# A nanobody on the helical face of a Streptomyces PE domain-containing protein

The surface this nanobody covers, on a PE domain-containing protein from Streptomyces, is built from helices. It is rich in acidic side chains, interspersed with aromatic rings, small hydrophobic residues and a few positive charges. All structures and outcomes here are computational predictions, not measurements.

Target sequence: MSDIEALLEELRSLPATRASSARDIEALLAGVKSAAGRWADVLYEIHESAQGLVGPRAEAALEVAFRRAEESYVELEIALSDCVRPPGR

Starting nanobody: QVQLQESGGGLVQPGGSLRLSCAASGRTFSRRPMSWFRQAPGKEREFVATAYSSVDVTFYADSVQGRFTVSRDNAKNTVYLQMNSLKPEDTAVYYCAISRGWDYDSGYAYWGQGTQVTVSS

The two are predicted to dock like this:
């Protein structure tokens, strides 16, 4: 399965329910985090594949795009981890 | 092809410290996340920590949070696991692994051979 096909599967499986509880938010965040991870996979491969095929400005922009996708994934992981923590702990 | 070699394990008393190293050789240790795992005899392998190449954030299992620290030496292609305040339940073979992708469900592409850590009186 390609990285793009994997991302599409993750997006299609996202909960349709609007978040109205802590449990709804946890479910949505889990799906969104997984999709963000697949998006980081896509940008990583584009960045690697573009080496030597595009100009220096494009290469630098792709590096930044990948870095920000990784950062987005990591922040979603933090958010999900905090949601599953019991209150007062 | 990537090869991972852990080192630094050993026998230590409770409350002691150890520093594990994971040296990577080969082309593909570049931008992928790296994780530490451990496996005690008769138990399933469990997650310990993950570090990312482009972000200074690290994740730790709850059982090691505040006691273990991951760091990296880019010049040596080596990542470290500093283990402080060790407990007998930390006894395990410790493995490093390079992720296949950023989603943890993608699994791990490369694993080291492991290094034994034993915490006992």

Residues are numbered sequentially along each chain, not by an antibody convention.

All three binding loops of the starting nanobody meet the target. In CDR1, Arg31 forms a salt bridge with target Glu63. CDR2 runs along target Arg67 to Ile78, while Trp102 of CDR3 lies between target Asp41 and Glu70. Each candidate carries substitutions in the nanobody and is compared with the parent sequence, the best design up to that point.

## CDR2 and CDR3 around Glu70 and Tyr73

The first candidate combines S54L in CDR2 with D103Y in CDR3. Per the model, the pair probably impairs recognition of the target. In the parent, Ser54 hydrogen-bonds to target Glu70, which a leucine side chain cannot do, and Asp103 rests on target Ser34, near the like charge of Glu10. The candidate has no reliable pose, so neither substitution can be singled out, and the parent stays.

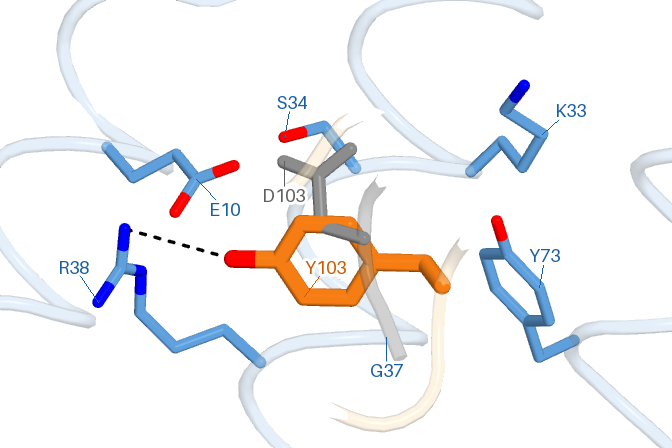
D103Y near target Glu10, Lys33, Ser34 and Tyr73, with the old side chain gray, the new one orange and target residues blue. Here and below, any dashes link polar atoms that lie close in one sampled model; the text follows the consensus of the predictions, so the two can differ.

Y52F removes a hydroxyl from CDR2. On this prediction, it would make binding much stronger. The ring lies against target Glu70, Tyr73 and Val74 both before and after; what shifts is CDR3. Binder Asp103 leaves target Glu10 and now touches and hydrogen-bonds to Tyr73, whose backbone partner on the binder switches from Trp102 to Tyr104. The hydroxyl may have kept the loops from settling around Tyr73. Phe52 enters the parent sequence.

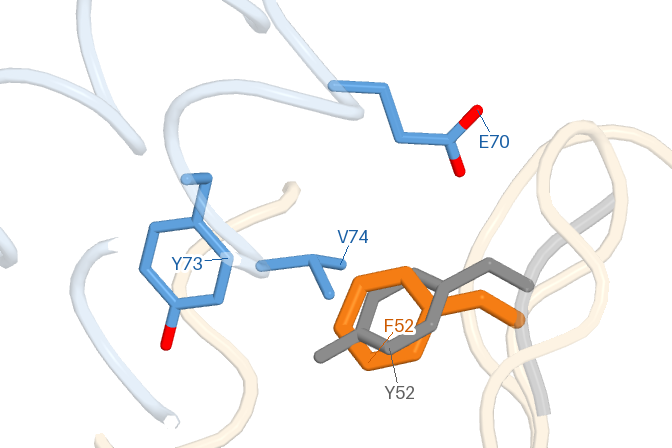
Y52F beside target Glu70, Tyr73 and Val74.

With Y104F and S106Y, both in CDR3, the modelled complex seems more loosely bound. Tyr104 lies on target Tyr73 and Glu77 and hydrogen-bonds to the glutamate, whereas Phe104 keeps only a backbone bond to Tyr73. Tyr106 reaches target Arg38, where the serine has no steady partner, but binder Asp103 loses its hold on Tyr73. The new contact apparently fails to repay these losses, and the pair is dropped.

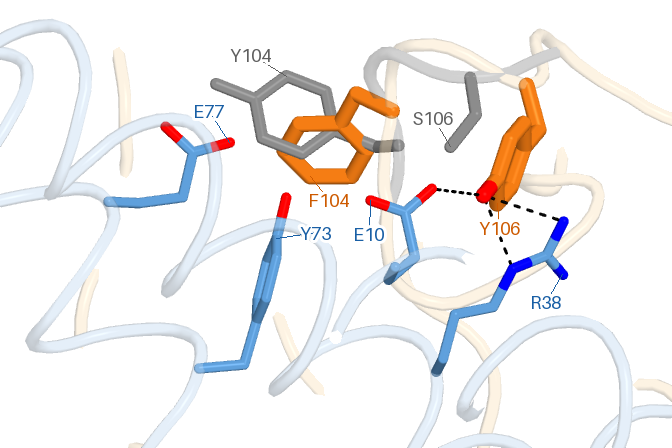
Y104F and S106Y with target Glu10, Arg38, Tyr73 and Glu77.

## The edge at Glu63 and Arg67

The next candidate pairs T28M in CDR1 with S54H. Per the model, it probably impairs recognition severely, and no dependable pose emerges. Thr28 only grazes target Tyr44, while Ser54 sits against target Arg67 and bonds to Glu70. A histidine ring may fit poorly in the serine's place, although the methionine could also contribute.

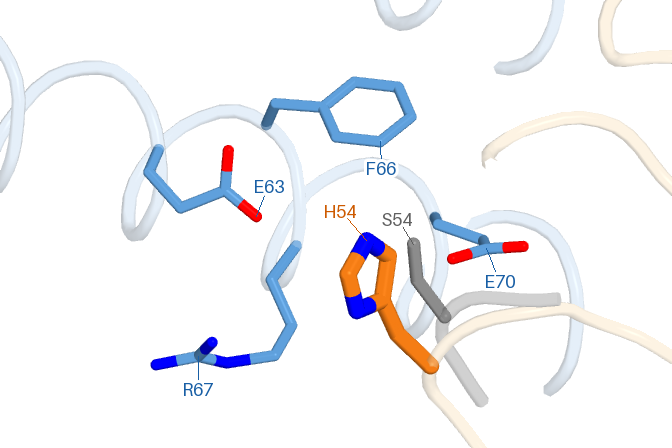
S54H near target Glu63, Phe66, Arg67 and Glu70.

R31L, made alone in CDR1, would on this prediction make binding much weaker. Arg31 does two jobs: it lies against target Tyr44 and Phe66, and it pairs its charge with Glu63. Leucine offers a hydrophobic surface but neither the reach nor the charge, which plausibly explains why the model cannot place this candidate with confidence.

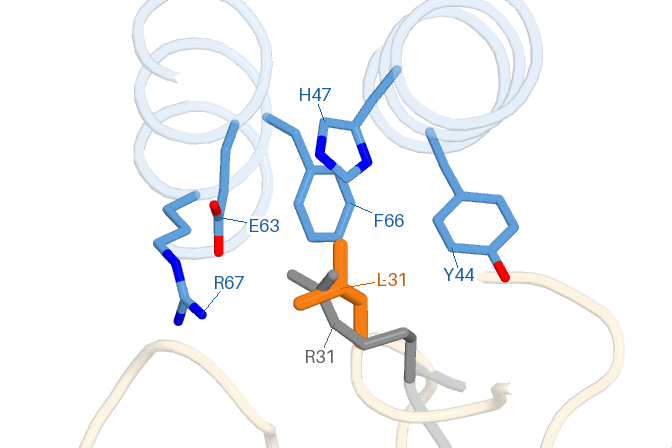
R31L among target Tyr44, His47, Glu63 and Phe66.

With F52N and S54F, the predicted complex seems far more loosely bound, and its geometry is uncertain. Asparagine removes the ring that covers target Glu70, Tyr73 and Val74, while phenylalanine replaces a small hydrogen-bond donor next to Glu70 with a bulky nonpolar group. Either could be enough to unseat CDR2.

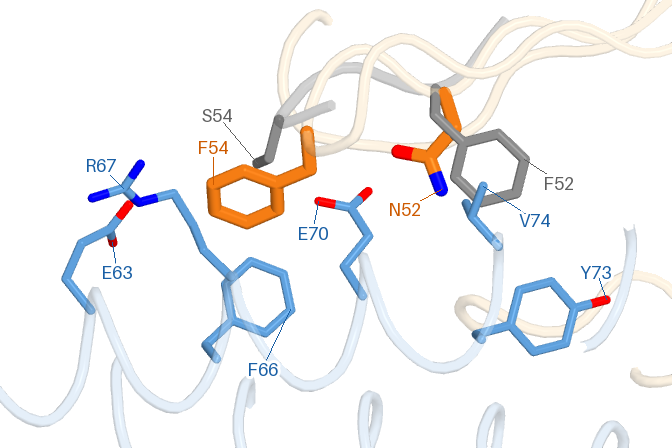
F52N and S54F, laid onto the parent's pose, near target Arg67, Glu70, Tyr73 and Val74.

Another candidate introduces R31E and S106D. Per the model, it probably damages recognition badly, again without a credible pose. Ser106 has no lasting target contact to lose, but Glu31 puts a negative charge where arginine pairs with target Glu63. Repulsion there is a reasonable suspect, though both substitutions add acid to a binder facing an acidic surface.

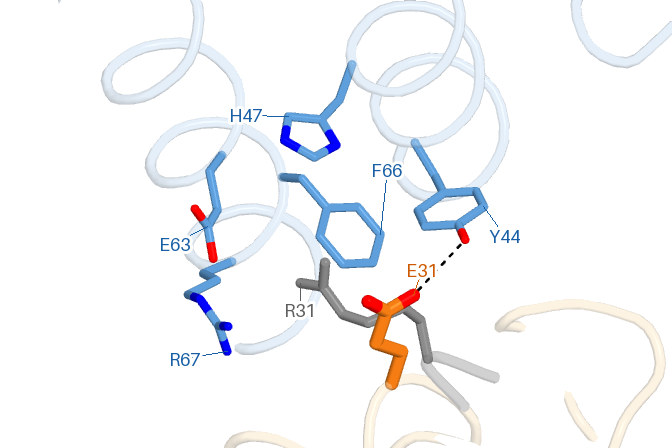
R31E near target Tyr44, Glu63, Phe66 and Arg67.

## CDR3 from Asp41 to Glu77

W102T and D105T place two threonines in CDR3. On this prediction, they would make binding stronger. Trp102 spreads over target Ala40, Asp41, Tyr44, Phe66 and Glu70. The smaller Thr102 nestles against Gly37, Ala40 and Tyr73, keeps the backbone bond to Asp41, and exchanges a side-chain hydrogen bond with Glu70 for one with Asp41. Thr105 gives up a salt bridge with target Lys33 but ends the like-charge encounter with Glu77.

Binder Arg32 also gains contact with target Tyr44 and a salt bridge with Asp41, perhaps using room the tryptophan vacates. The credit cannot be divided, and both threonines join the parent sequence.

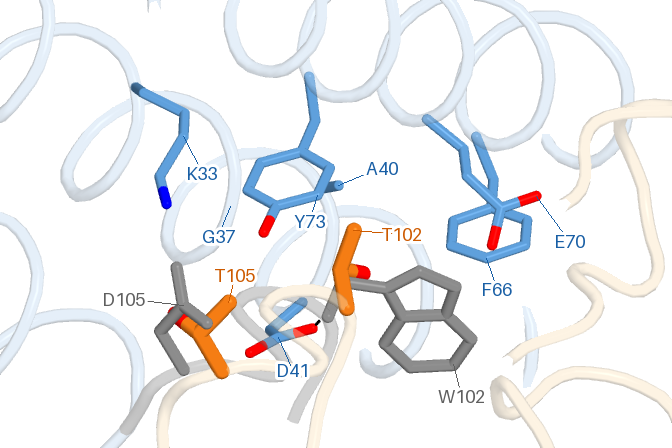
W102T and D105T with target Lys33, Gly37, Ala40, Asp41 and Tyr73.

With G101I and Y104F, the computed complex seems much more loosely bound and has no well-defined arrangement. Gly101 scarcely touches target Asp41, but a branched side chain could crowd the loop or restrict its backbone. Phe104 meanwhile lacks the hydroxyl that bonds to target Glu77. This candidate alone cannot separate the two effects.

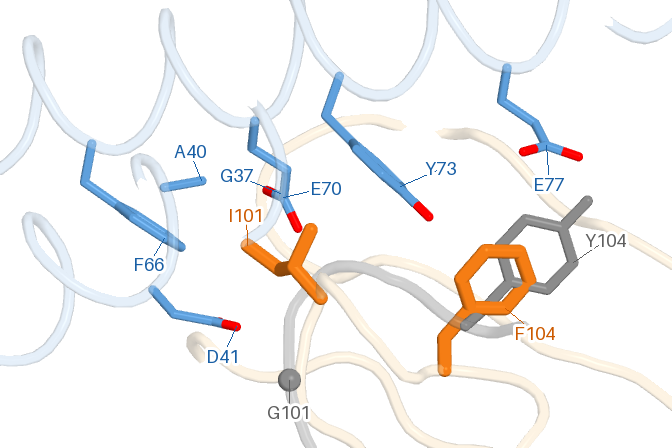
G101I and Y104F near target Ala40, Asp41, Tyr73 and Glu77.

V57T in CDR2 and T102V in CDR3 trade a methyl and a hydroxyl in opposite directions. Per the model, they probably enhance recognition. Thr57 touches target Val74 as the valine does. Val102 loses the side-chain bond to target Asp41 but keeps the backbone bond and adds Phe66 to its contacts with Gly37, Ala40 and Tyr73. Binder Ser53 gains a hydrogen bond to target Glu70. A compact nonpolar residue may suit the largely hydrophobic surroundings of position 102, though neither substitution is isolated. Both are carried forward.

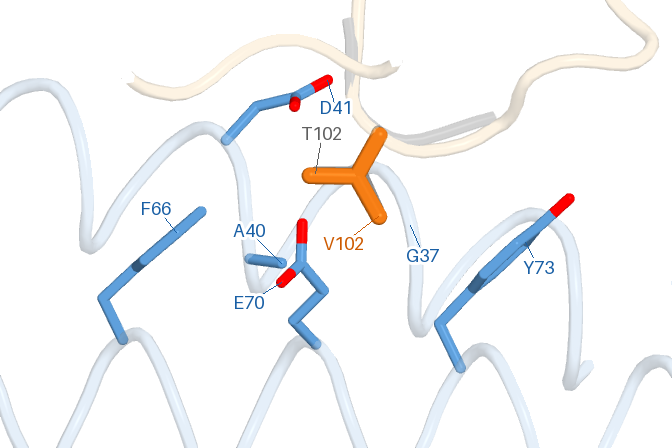
T102V among target Gly37, Ala40, Asp41, Phe66 and Tyr73.

Y104F, now on its own, would on this prediction leave binding about the same. The ring still lies on target Tyr73 and Glu77, and a backbone bond to Tyr73 appears as the bond to Glu77 goes. The hydroxyl thus seems dispensable here. This casts suspicion on S106Y and G101I in the earlier pairs, although those had different parents. Tyr104 is retained.

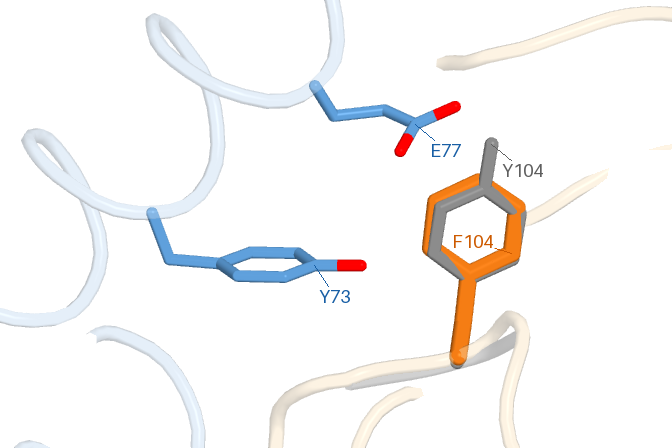
Y104F against target Tyr73 and Glu77.

## The flanks at Tyr44 and Val74

With S30R in CDR1 and F59Y in CDR2, the modelled complex seems far more loosely bound. Neither serine nor arginine at position 30 holds a steady target contact. Phe59 covers target Val74, Glu77 and Ile78, whereas Tyr59 touches only Glu77. Losing that hydrophobic cover is the likelier cause, though an indirect effect of Arg30 remains possible.

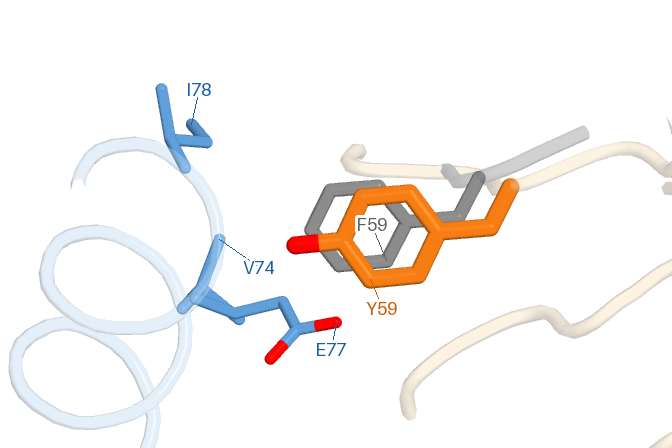
F59Y beside target Val74, Glu77 and Ile78.

R31L returns, this time with V102F. Per the model, the pair probably impairs recognition greatly. Leu31 still touches target Tyr44 and Phe66 but loses the salt bridge with Glu63. Phe102 leaves target Gly37 and Tyr73 for Asp41 and Tyr44, resembling the earlier tryptophan, and binder Thr105 loses a hydrogen bond to target Lys33. Since R31L alone is already costly in an earlier parent, the phenylalanine's share is unclear.

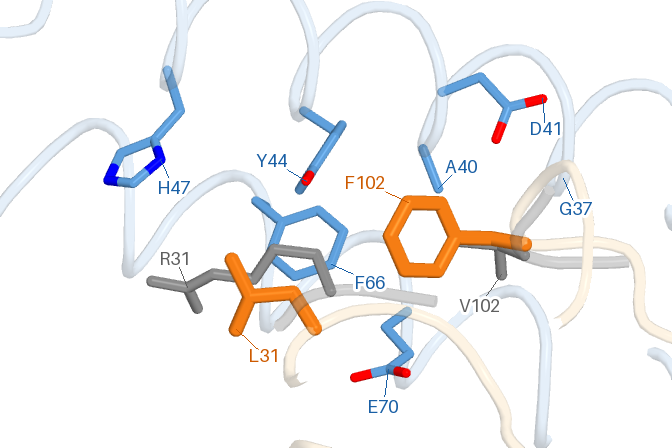
R31L and V102F with target Gly37, Ala40, Asp41, Tyr44 and Phe66.

On this prediction, R32A with V102N would make binding much weaker. Alanine removes most of the side chain that rests on target Tyr44, and asparagine brings a polar amide to the patch at target Ala40, Phe66 and Tyr73. No trustworthy pose is available to show which matters more.

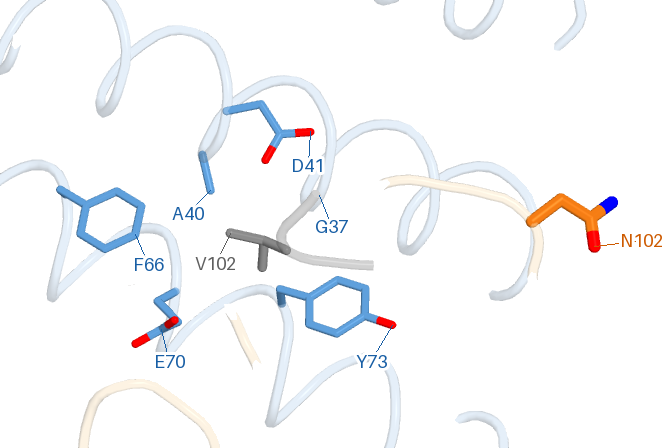
V102N, laid onto the parent's pose, near target Ala40, Asp41, Phe66 and Tyr73.

With R32F and T57N, the predicted complex seems much more loosely bound, and the model finds no settled placement. Phenylalanine could in principle lie on target Tyr44 as Arg32 does, but it removes a positive charge near Asp41. Asparagine lacks the methyl group that Thr57 can offer target Val74. Both changes may count.

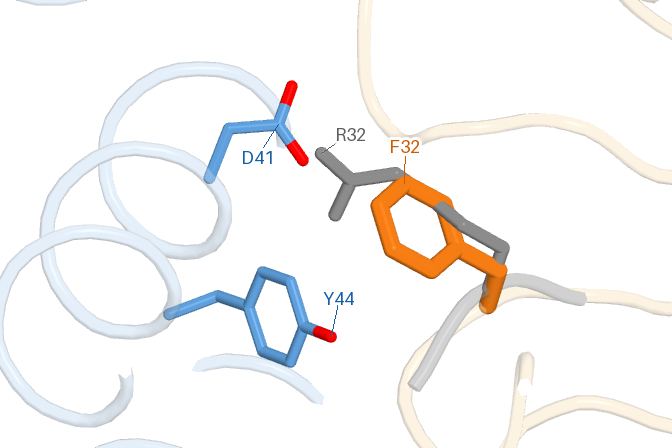
R32F, laid onto the parent's pose, beside target Asp41 and Tyr44.

A further candidate carries R32T and F52W. Per the model, it probably disrupts recognition severely, leaving the pose undetermined. Threonine is likely too short to replace arginine on target Tyr44, and tryptophan may be too large for the site at target Glu70, Tyr73 and Val74. Every replacement of Arg32 so far fares badly, but always in company.

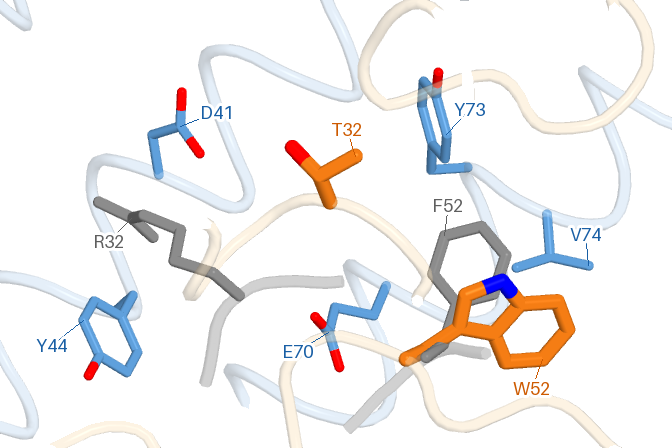
R32T and F52W with target Asp41, Tyr44, Glu70, Tyr73 and Val74.

F52H with V102I would, on this prediction, make binding much weaker. His52 keeps the phenylalanine's contacts and adds a hydrogen bond to target Glu70, while Ile102 keeps the valine's and also touches Glu70. Binder Ser53 and Ser54, however, lose their bonds to that glutamate. The new side chains may disturb its pairing with CDR2, so added contacts need not mean a better fit.

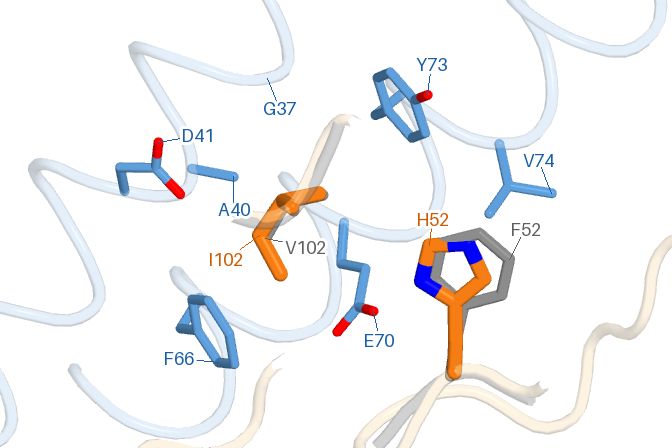
F52H and V102I around target Phe66, Glu70, Tyr73 and Val74.

With T57N alone, the modelled complex seems more loosely bound. Asn57 still touches target Val74, yet binder Asp103 and Thr105 both lose their links to target Lys33. The local contacts do not explain this distant change. The penalty is milder than with R32F added to the same parent, suggesting that R32F has a cost of its own.

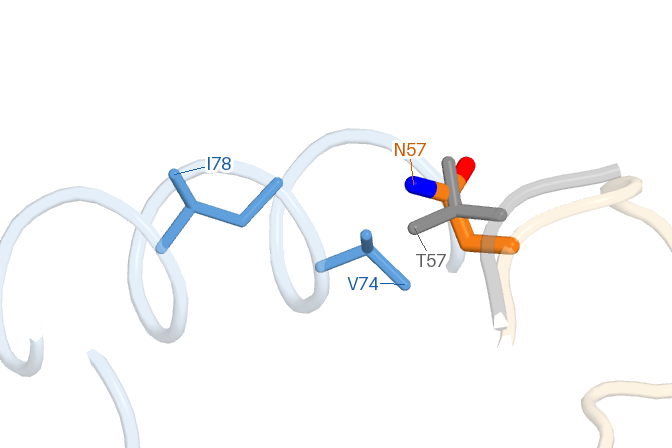
T57N beside target Val74 and Ile78.

## The interface as a whole

The best design is the parent sequence carrying Y52F, V57T, W102V and D105T. It has a confidently modelled interface and is predicted to bind much more strongly than the starting nanobody.

Final nanobody: QVQLQESGGGLVQPGGSLRLSCAASGRTFSRRPMSWFRQAPGKEREFVATAFSSVDTTFYADSVQGRFTVSRDNAKNTVYLQMNSLKPEDTAVYYCAISRGVDYTSGYAYWGQGTQVTVSS

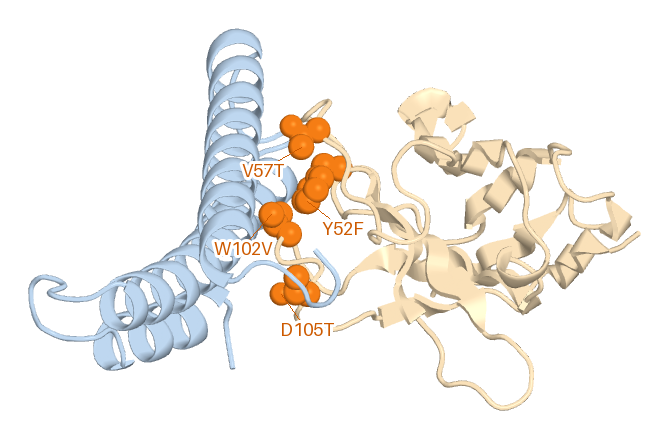
The final complex, with the target pale blue, the binder pale orange and side chains that differ from the start as orange spheres.

The predictions favor a binder that sets modest nonpolar side chains on the target's hydrophobic patches and gives polar partners to the charges around them. In CDR2, that means phenylalanine at 52 against target Tyr73 and Val74, the clearest single gain, and phenylalanine at 59 over Val74 and Ile78. Serines at 53 and 54 bond to target Glu70, and threonine at 57 is preferred to asparagine. In CDR1, they favor Arg31 for target Glu63, Tyr44 and Phe66 and, less certainly, Arg32 on Tyr44.

In CDR3, they favor a compact valine at 102, against target Ala40, Phe66 and Tyr73, with its backbone bonded to Asp41. Asp103 and the neutral Thr105 engage target Lys33, and either tyrosine or phenylalanine serves at 104.

The predictions argue against losing the positive charge at 31 or restoring the hydroxyl at 52. On evidence from paired substitutions only, they also disfavor bulk at 54, 101 and 102, a polar or larger residue at 52 or 59, and added negative charge facing this acidic surface.